# Side-chain replacements in a nanobody against a Trametes EF-hand protein

The target was an EF-hand domain-containing protein from Trametes.

Target sequence: MSFYLKHRNFKVMASIFKISTGDRHSIRWEDFVHTMSALGFRYSTNKGSQRTFKPRRSELKPNFRCHEERQLDAYRQDVIAPKLTAHFGWTASSFKLKQ

Starting nanobody, numbered sequentially along the chain: QVQLQESGGGLVQAGGSLRLSCAGSGRTSSIYLVAWFRQAPGKEREFVSSIFLESGYTVYRDSVKGRFTIARDNAANAVYLQMNSLKPEDTAVYYCAADSETSPPPYWGQGTQVTVSS

The two are predicted to dock like this:
């Protein structure tokens, strides 16, 4: 299944999944949250820095939990990418720029 | 800490089957997700399959759906990957990974080689 994302959100996923050479950049937490909302997730806060993304349209799909970071640098993105893949099956090919 | 050990790799003919096992030791009670990844020489590591231990919910890479099955071994602290209808393109080192609610980075095993000859 492919997601068609507007440029703002596409840049976030392109950085996390290294879709093209040179796509990697630091991601503000707010932009990550905005992108996950566009992918169909509800965002909530938990204790401390823990945050939860719950799929709106599928009660069978699991929640995704992670710690809030003011910026997701390259290291944090390399940690989060395989987690997103293991939760949702997402890869670089899952995301397309919306025309 | 958690330690993961893969086993069950080997050489098999195309169309054959193998069963990989991922055994965990240490503080495994906080582990909620186990996944298999694979990496072929010169290629990036890619996701294969995952299982959520409490619910049994599973995720598969599209190219292995219907051929591979991930499941928890109820009698052991282990997860296995049953690989059927193997193809040469399935050749890779297979790694298991475990995610914890209390630890940020996942735990990784050392990997087991799977080689599918034509």
């Amino acid at each position: 299944m492919s997601f068609y994302l507007k440029h703002r959100n596409f840049k976030v996923m392109a950085s996390i999944f290294k879709i093209s050479t040179g796509d990697r950049h630091s991601i503000r937490w707010e932009d990550f949250v905005h992108t996950m909302s566009a992918l169909g997730f509800r965002y909530s806060t938990n204790k401390g820095s823990q945050r939860t993304f719950k799929p709106r349209r599928s009660e069978l799909k699991p929640n995704f939990r992670c710690h809030e970071e003011r910026q997701l640098d390259a290291y944090r993105q390399d940690v989060i990418a395989p987690k997103l893949t293991a939760h949702f099956g997402w890869t670089a090919s899952s995301f397309k720029l919306k025309q | 800490q958690v330690q993961l050990q893969e086993s069950g790799g080997g050489l098999v003919q195309a169309g054959g089957s193998l069963r990989l096992s991922c055994a965990g030791s240490g503080r495994t009670s906080s582990i909620y997700l186990v996944a298999w990844f694979r990496q072929a020489p010169g290629k990036e590591r890619e996701f294969v399959s995952s299982i959520f231990l409490e619910s049994g919910y599973t995720v598969y890479r599209d190219s292995v759906k219907g051929r591979f099955t991930i499941a928890r071994d109820n009698a052991a602290n282990a997860v296995y990957l049953q690989m059927n209808s193997l193809k040469p393109e399935d050749t890779a080192v297979y790694y298991c990974a475990a995610d914890s609610e209390t630890s940020p980075p996942p735990y990784w095993g050392q990997g087991t080689q799977v080689t599918v000859s034509s």

Every structure and effect described here was predicted by computation, not measured.

## CDR2 and its neighbours

The first trial was Ser50Phe+Val59Ser. The binder's Ser50 had rested against target Ala86 and hydrogen-bonded to its backbone, while Val59 had only grazed target residues 86 to 89. Put simply, the pair was predicted to leave the binder sticking about as tightly as before. The pose changed, however: Phe50 lay against target Tyr75, Asp78 and Val79, and Ser59 made no lasting contact. The ring may have been too bulky for the original arrangement. The starting design remained the running best.

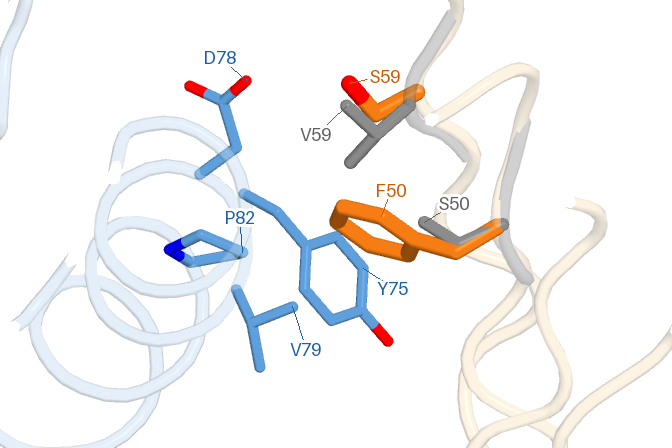
Ser50Phe+Val59Ser near target Tyr75, Asp78, Val79 and Pro82, with the old binder laid onto the new pose (old side chains gray, new ones orange, target residues blue). Here and below, any dashes link polar atoms that lie close in one sampled model; the text counts only contacts that most of the models share.

Ala35Thr+Ser50Thr added branching at two small residues, Ala35 having brushed the same target Ala86 that Ser50 bonded to. Against the target, this form was predicted to perform far worse than the running best. No reliable pose emerged, perhaps because there was little spare room around Ala86.

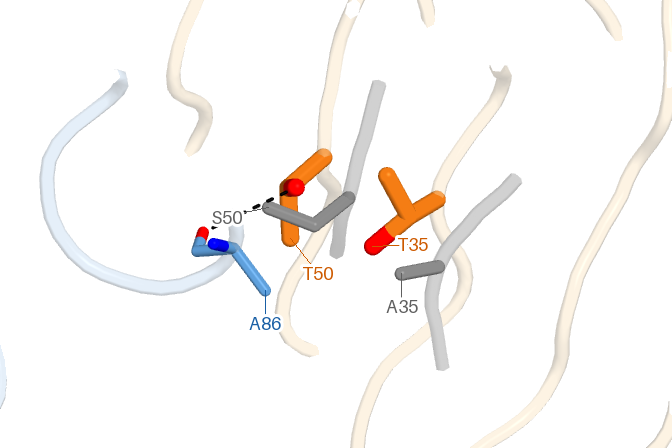
Ala35Thr+Ser50Thr beside target Ala86.

Ser50His+Phe52Ile changed that serine again, along with a ring that had lain against target Pro62 and His87. The predicted change in binding was a large decrease. The variant could not be placed with confidence, and either crowding at 50 or the loss of a flat ring at 52 could have been responsible.

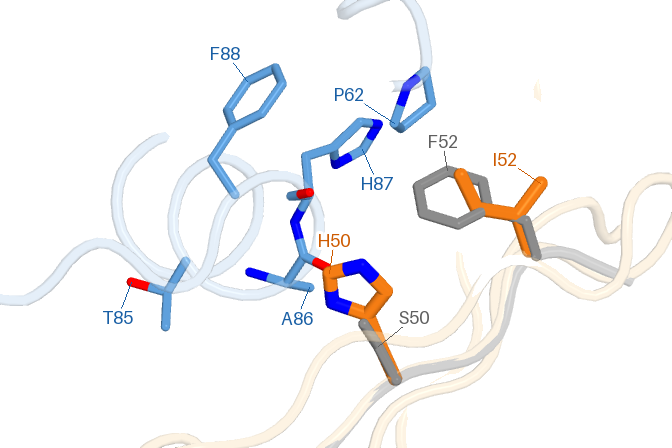
Ser50His+Phe52Ile laid onto the earlier pose, near target Pro62, Ala86 and His87.

Phe52Tyr+Asp99Glu added a hydroxyl to that ring and lengthened a CDR3 residue that had formed a salt bridge with target Lys83. With these replacements, predicted binding came out far weaker than for the running best. Again there was no dependable pose to explain it. Even chemically conservative changes can be costly.

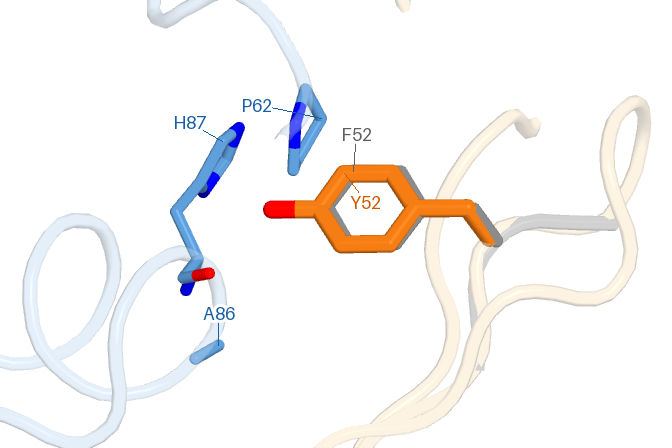
Phe52Tyr laid onto the earlier pose, near target Pro62, Ala86 and His87.

Phe52Trp+Pro106Ala enlarged the ring facing target Pro62 and His87 and removed a proline that had skimmed target Lys83. The modelled grip loosened. Both new residues kept the same partners, so the contacts did not explain the loss.

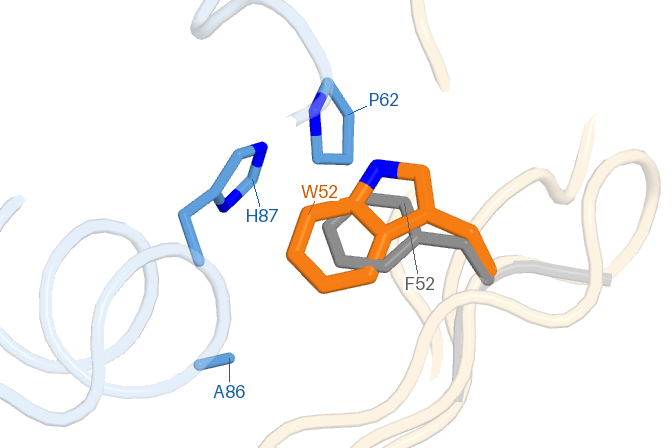
Phe52Trp beside target Pro62, Ala86 and His87.

## CDR3 and the target helix around Lys83

Asp99Ala+Pro104Leu replaced the salt-bridging aspartate and a proline whose backbone had hydrogen-bonded to target Lys83. Put simply, the pair made the binder stick more tightly in the prediction, and both replacements were carried forward. Ala99 hardly reached Lys83, Leu104 kept the backbone bond, and binder Phe37 lost its packing on target Pro82. These contacts offered no clear reason for the gain, but the salt bridge was evidently dispensable here.

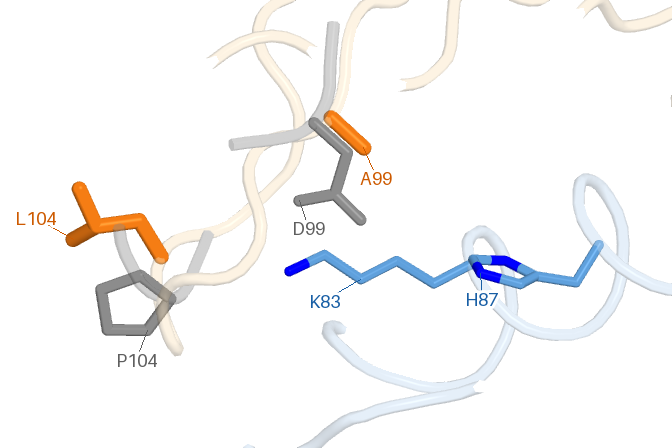
Asp99Ala+Pro104Leu near target Lys83 and His87.

Ser100Asp+Ser103Thr altered two serines that had lightly touched target Lys83, with Ser103 also skimming target His67 and Val79. This form was predicted to perform worse than the running best. Both new residues only brushed Lys83, which lost its hydrogen bonds to the backbone of binder Thr102 and Leu104 and its packing with Pro106. A nearby negative charge apparently could not make up for a disturbed loop.

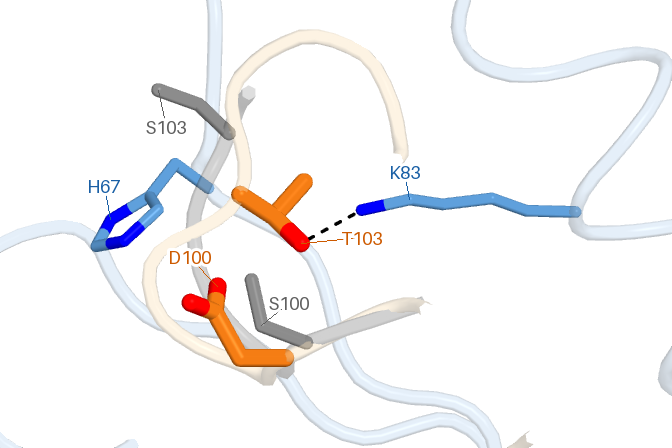
Ser100Asp+Ser103Thr near target His67 and Lys83.

Glu101Asp+Pro106Leu shortened a residue that had formed a salt bridge with target Arg65 and replaced a proline lying against target Pro82 and Lys83. The computed change in binding was an increase, and both replacements were kept. Asp101 gave up the bridge and merely grazed target Gln50, while Leu106 retained the proline's partners. Binder Leu33 gained packing on target His87, Phe37 regained Pro82, and a backbone bond to Lys83 moved from Thr102 to Ser103. Better seating against the helix may have outweighed the lost charge pair.

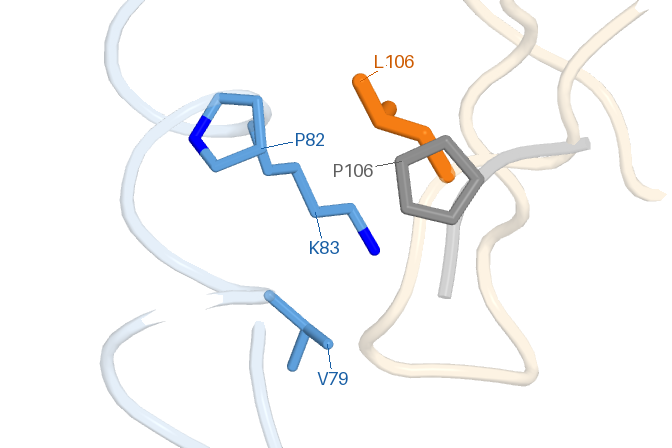
Pro106Leu beside target Val79, Pro82 and Lys83.

Phe52His+Pro105Gly changed the ring against target Pro62 and His87 and a proline resting on target Val79. Predicted binding came out about equal to the running best, so neither was adopted. His52 kept both partners, whereas Gly105 made only slight contact. Binder Tyr32 traded its hydrogen bond to His87 for one to the backbone of target Arg65, Ala99 gained packing on target Lys83, and Leu104 lost its bond to that lysine. Gains and losses seemed to cancel.

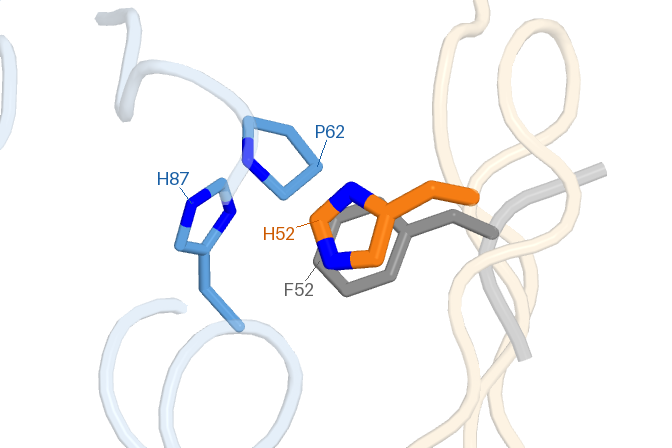
Phe52His beside target Pro62 and His87.

## CDR1 and the loops around it

Leu33Gly+Ala35Met+Tyr57Trp+Leu104Tyr touched all three loops. On the target, Leu33 had covered Ala86 and His87, Ala35 had brushed Ala86, Tyr57 had met Lys61, and Leu104 had packed against Arg76, Val79 and Ile80. The predicted grip loosened greatly. Met35 reached Ala86 and Trp57 spread over target residues 60 to 62, but Gly33 lost contact and Tyr104 no longer packed on Ile80. Hydrogen bonds from binder Tyr32 and Ser100 also disappeared. Added bulk elsewhere apparently could not replace the two leucines.

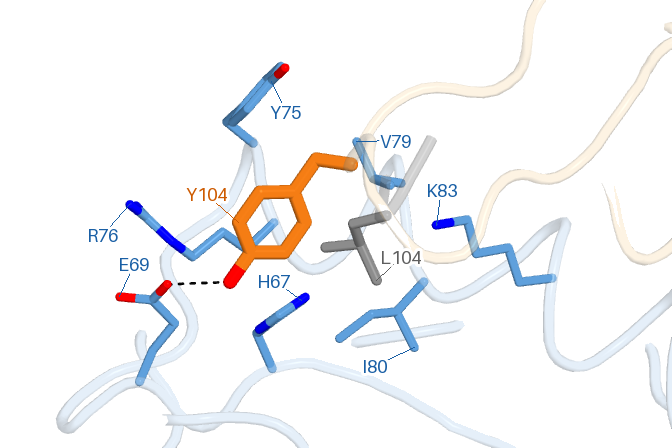
Leu104Tyr among target residues including Arg76, Val79, Ile80 and Lys83.

Leu33Glu+Ser50Arg+Ser100Ala+Leu106Ile put charges at the two positions facing target Ala86. It also changed Ser100, whose backbone had bonded to target Lys83, and Leu106, which had lain on Pro82 and Lys83. Put simply, the binder was expected to stick far less tightly. No credible pose was found. Burying charges against a small nonpolar residue was one plausible cause.

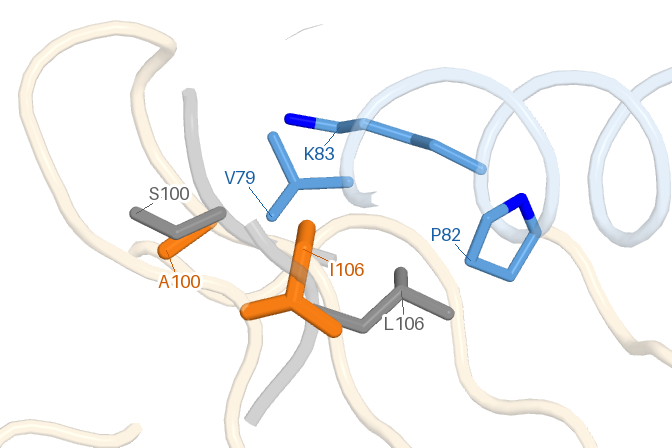
Ser100Ala+Leu106Ile laid onto the earlier pose, near target Val79, Pro82 and Lys83.

Leu33Gln+Ser100Val revisited the leucine over target Ala86 and His87 and the serine bonded to target Lys83. This form performed far worse than the running best in the prediction. Val100 kept the backbone bond, and Gln33 both packed on Ala86 and bonded to its backbone. Yet target His87 lost its packing with position 33 and its hydrogen bond to binder Tyr32, suggesting that the new polar contact was a poor exchange.

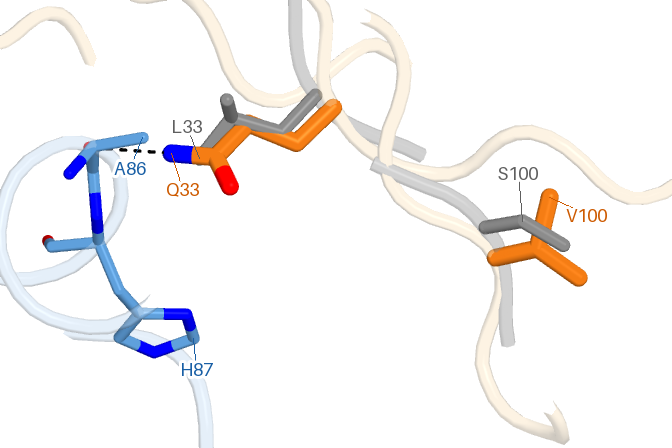
Leu33Gln+Ser100Val near target Ala86 and His87.

In Thr58Lys+Ala99Leu+Pro105Gly+Leu106Ala, Thr58 had been free of the target and Ala99 had grazed target Lys83. Pro105 had packed on target Val79, and Leu106 on Pro82 and Lys83. The predicted change in binding was a decrease. Lys58 stayed clear and Leu99 packed on Lys83 and target Ala86, but residues 105 and 106 barely met the helix, and binder Leu33, Phe47 and Tyr57 each lost a contact. Since Gly105 had been tolerated earlier, shrinking Leu106 or enlarging Ala99 seemed a likelier cause.

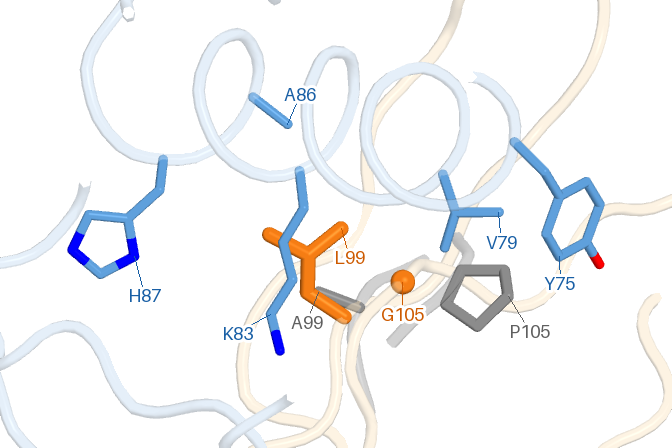
Ala99Leu+Pro105Gly near target Val79, Lys83, Ala86 and His87.

Tyr32Ser+Tyr57Asp+Leu104Asp+Leu106Val reduced four side chains. On the target, Tyr32 had bonded to and packed on His87, Tyr57 had met Lys61, and the leucines had covered the helix between Arg76 and Lys83. Modelled binding came out weaker than for the running best. Ser32 lost contact, Asp57 only skimmed target Pro62, Asp104 kept just its backbone bond, and Val106 packed on Pro82 alone. The lost packing probably mattered, though no single replacement could be blamed.

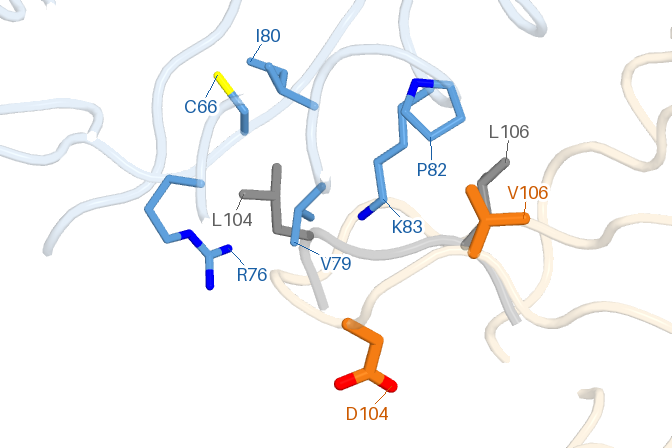
Leu104Asp+Leu106Val near target Arg76, Val79, Ile80, Pro82 and Lys83.

## The target's loop and strand from Leu60 to His67

Phe52His+Ser55Asn+Ser103Thr+Pro105Gly repeated the earlier changes to the residues facing target Pro62, His87 and Val79. It also replaced Ser55, which had lacked a stable contact, and Ser103, whose backbone had bonded to target Lys83. The predicted grip tightened, and all four were carried forward. Asn55 hydrogen-bonded to the backbone of target Leu60, and Thr103 added a backbone-to-backbone bond with target His67. Binder Tyr32 and Asp101 engaged target Arg65, although His52 now packed only on Pro62 and Leu104 lost its bond to Lys83. Because Phe52His+Pro105Gly alone had been neutral, the gain pointed to Asn55, Thr103 or both, plausibly through their new hydrogen bonds.

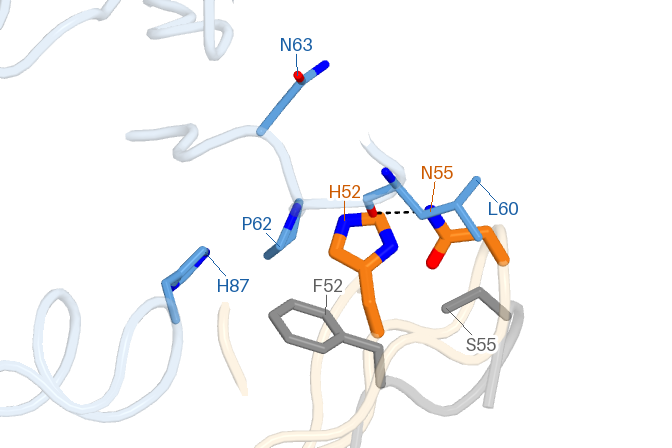
Phe52His+Ser55Asn near target Leu60, Pro62, Asn63 and His87.

Leu33Arg+Thr103Tyr replaced the leucine over target Ala86 and His87 and the threonine bonded to target His67 and Lys83. Put simply, the pair was predicted to make the binder stick less tightly. Arg33 bonded to His87, while binder Tyr32 lost its hold there. Tyr103 lost the His67 bond, and Asn55 lost its bond to target Leu60. The larger side chains may have pushed these neighbouring contacts out of register.

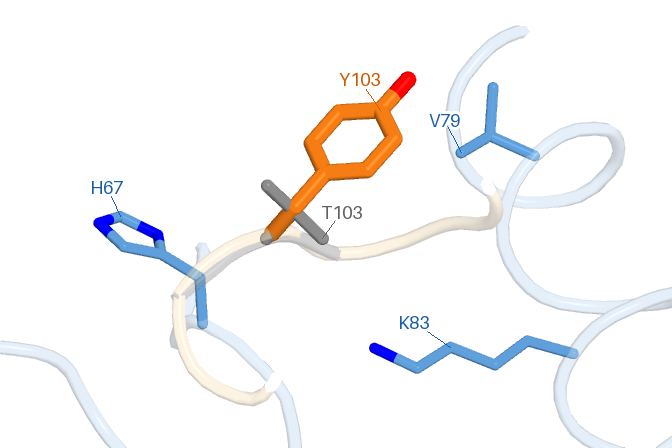
Thr103Tyr near target His67, Val79 and Lys83.

Ser100Gly+Leu104Val trimmed the serine bonded to target Lys83 and a leucine that by now touched target Glu69, Leu72, Arg76, Val79 and Ile80. This form was predicted to perform on a par with the running best and was not adopted. Gly100 kept the bond, which needed only backbone. Val104 retained Glu69, Val79 and Ile80, suggesting that a smaller hydrophobic residue could cover the essential part of the patch.

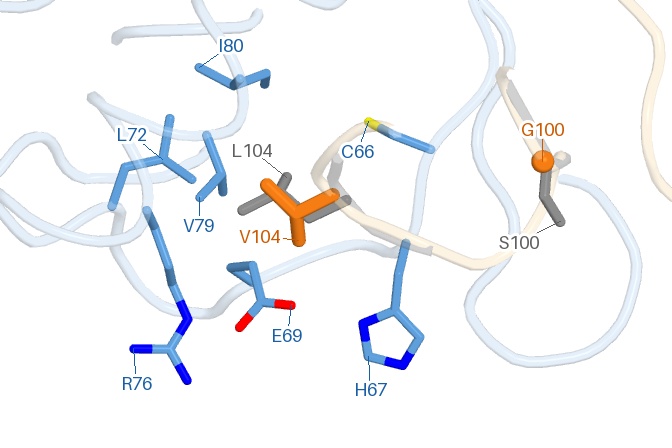
Ser100Gly+Leu104Val near target Glu69, Leu72, Arg76, Val79 and Ile80.

Tyr32Leu+Gly105Leu replaced a tyrosine that had packed on and hydrogen-bonded to both target Arg65 and His87, and a glycine that had grazed target Val79 and Lys83. The computed change in binding was a large decrease. Leu105 packed on Val79, but Leu32 made no lasting contact, and binder Ser100 and Asp101 lost their holds on Lys83 and Arg65. Leucine probably could not span strand and helix as the ring and its hydroxyl had.

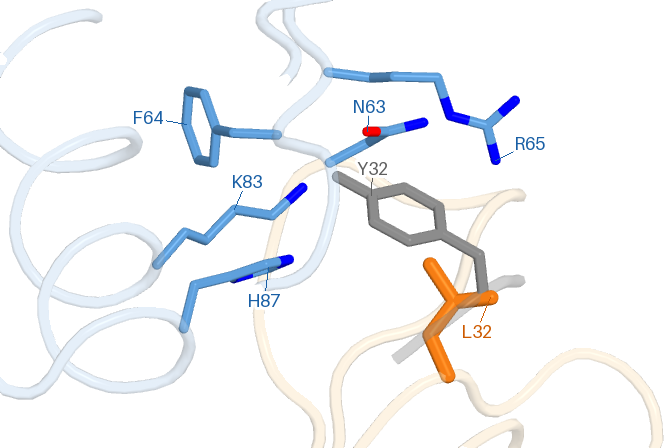
Tyr32Leu near target Phe64, Arg65, Lys83 and His87.

## What the target asked of a binder

The best design overall carried Phe52His+Ser55Asn+Asp99Ala+Glu101Asp+Ser103Thr+Pro104Leu+Pro105Gly+Pro106Leu. It was predicted to bind far better than the start, with a confidently modelled interface.

Final sequence: QVQLQESGGGLVQAGGSLRLSCAGSGRTSSIYLVAWFRQAPGKEREFVSSIHLENGYTVYRDSVKGRFTIARDNAANAVYLQMNSLKPEDTAVYYCAAASDTTLGLYWGQGTQVTVSS

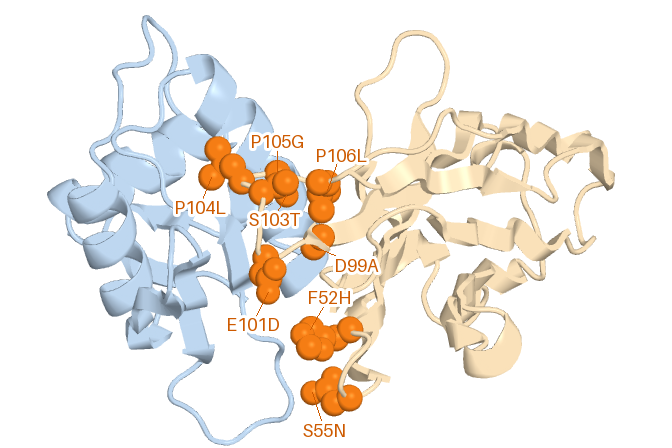
The whole final complex, with the target pale blue, the binder pale orange and the side chains that differ from the start as orange spheres.

The predictions favored hydrophobic cover for the target helix from Arg76 to His87. That meant leucine or valine at binder position 104, leucine at 106 and 33, and framework Phe37, Phe47 and Trp108 around target Pro82 to Ala86. Target Lys83 was well served by hydrogen bonds from the CDR3 backbone at 100 and 103, with a small alanine at 99 and no salt bridge.

Toward the target's loop and strand, they favored Tyr32 spanning Arg65 and His87, a modest ring such as histidine or phenylalanine at 52 against Pro62, and Tyr57 along Leu60 to Pro62. Asn55 and Thr103 supplied hydrogen bonds to the target backbone, and binder Glu54 paired with Arg65.

Because replacements always came in groups, the cautions rest on recurring patterns. The predictions argued against removing Tyr32, placing glycine or a polar residue at 33, enlarging the ring at 52, or adding bulk at 35 and 50 beside target Ala86.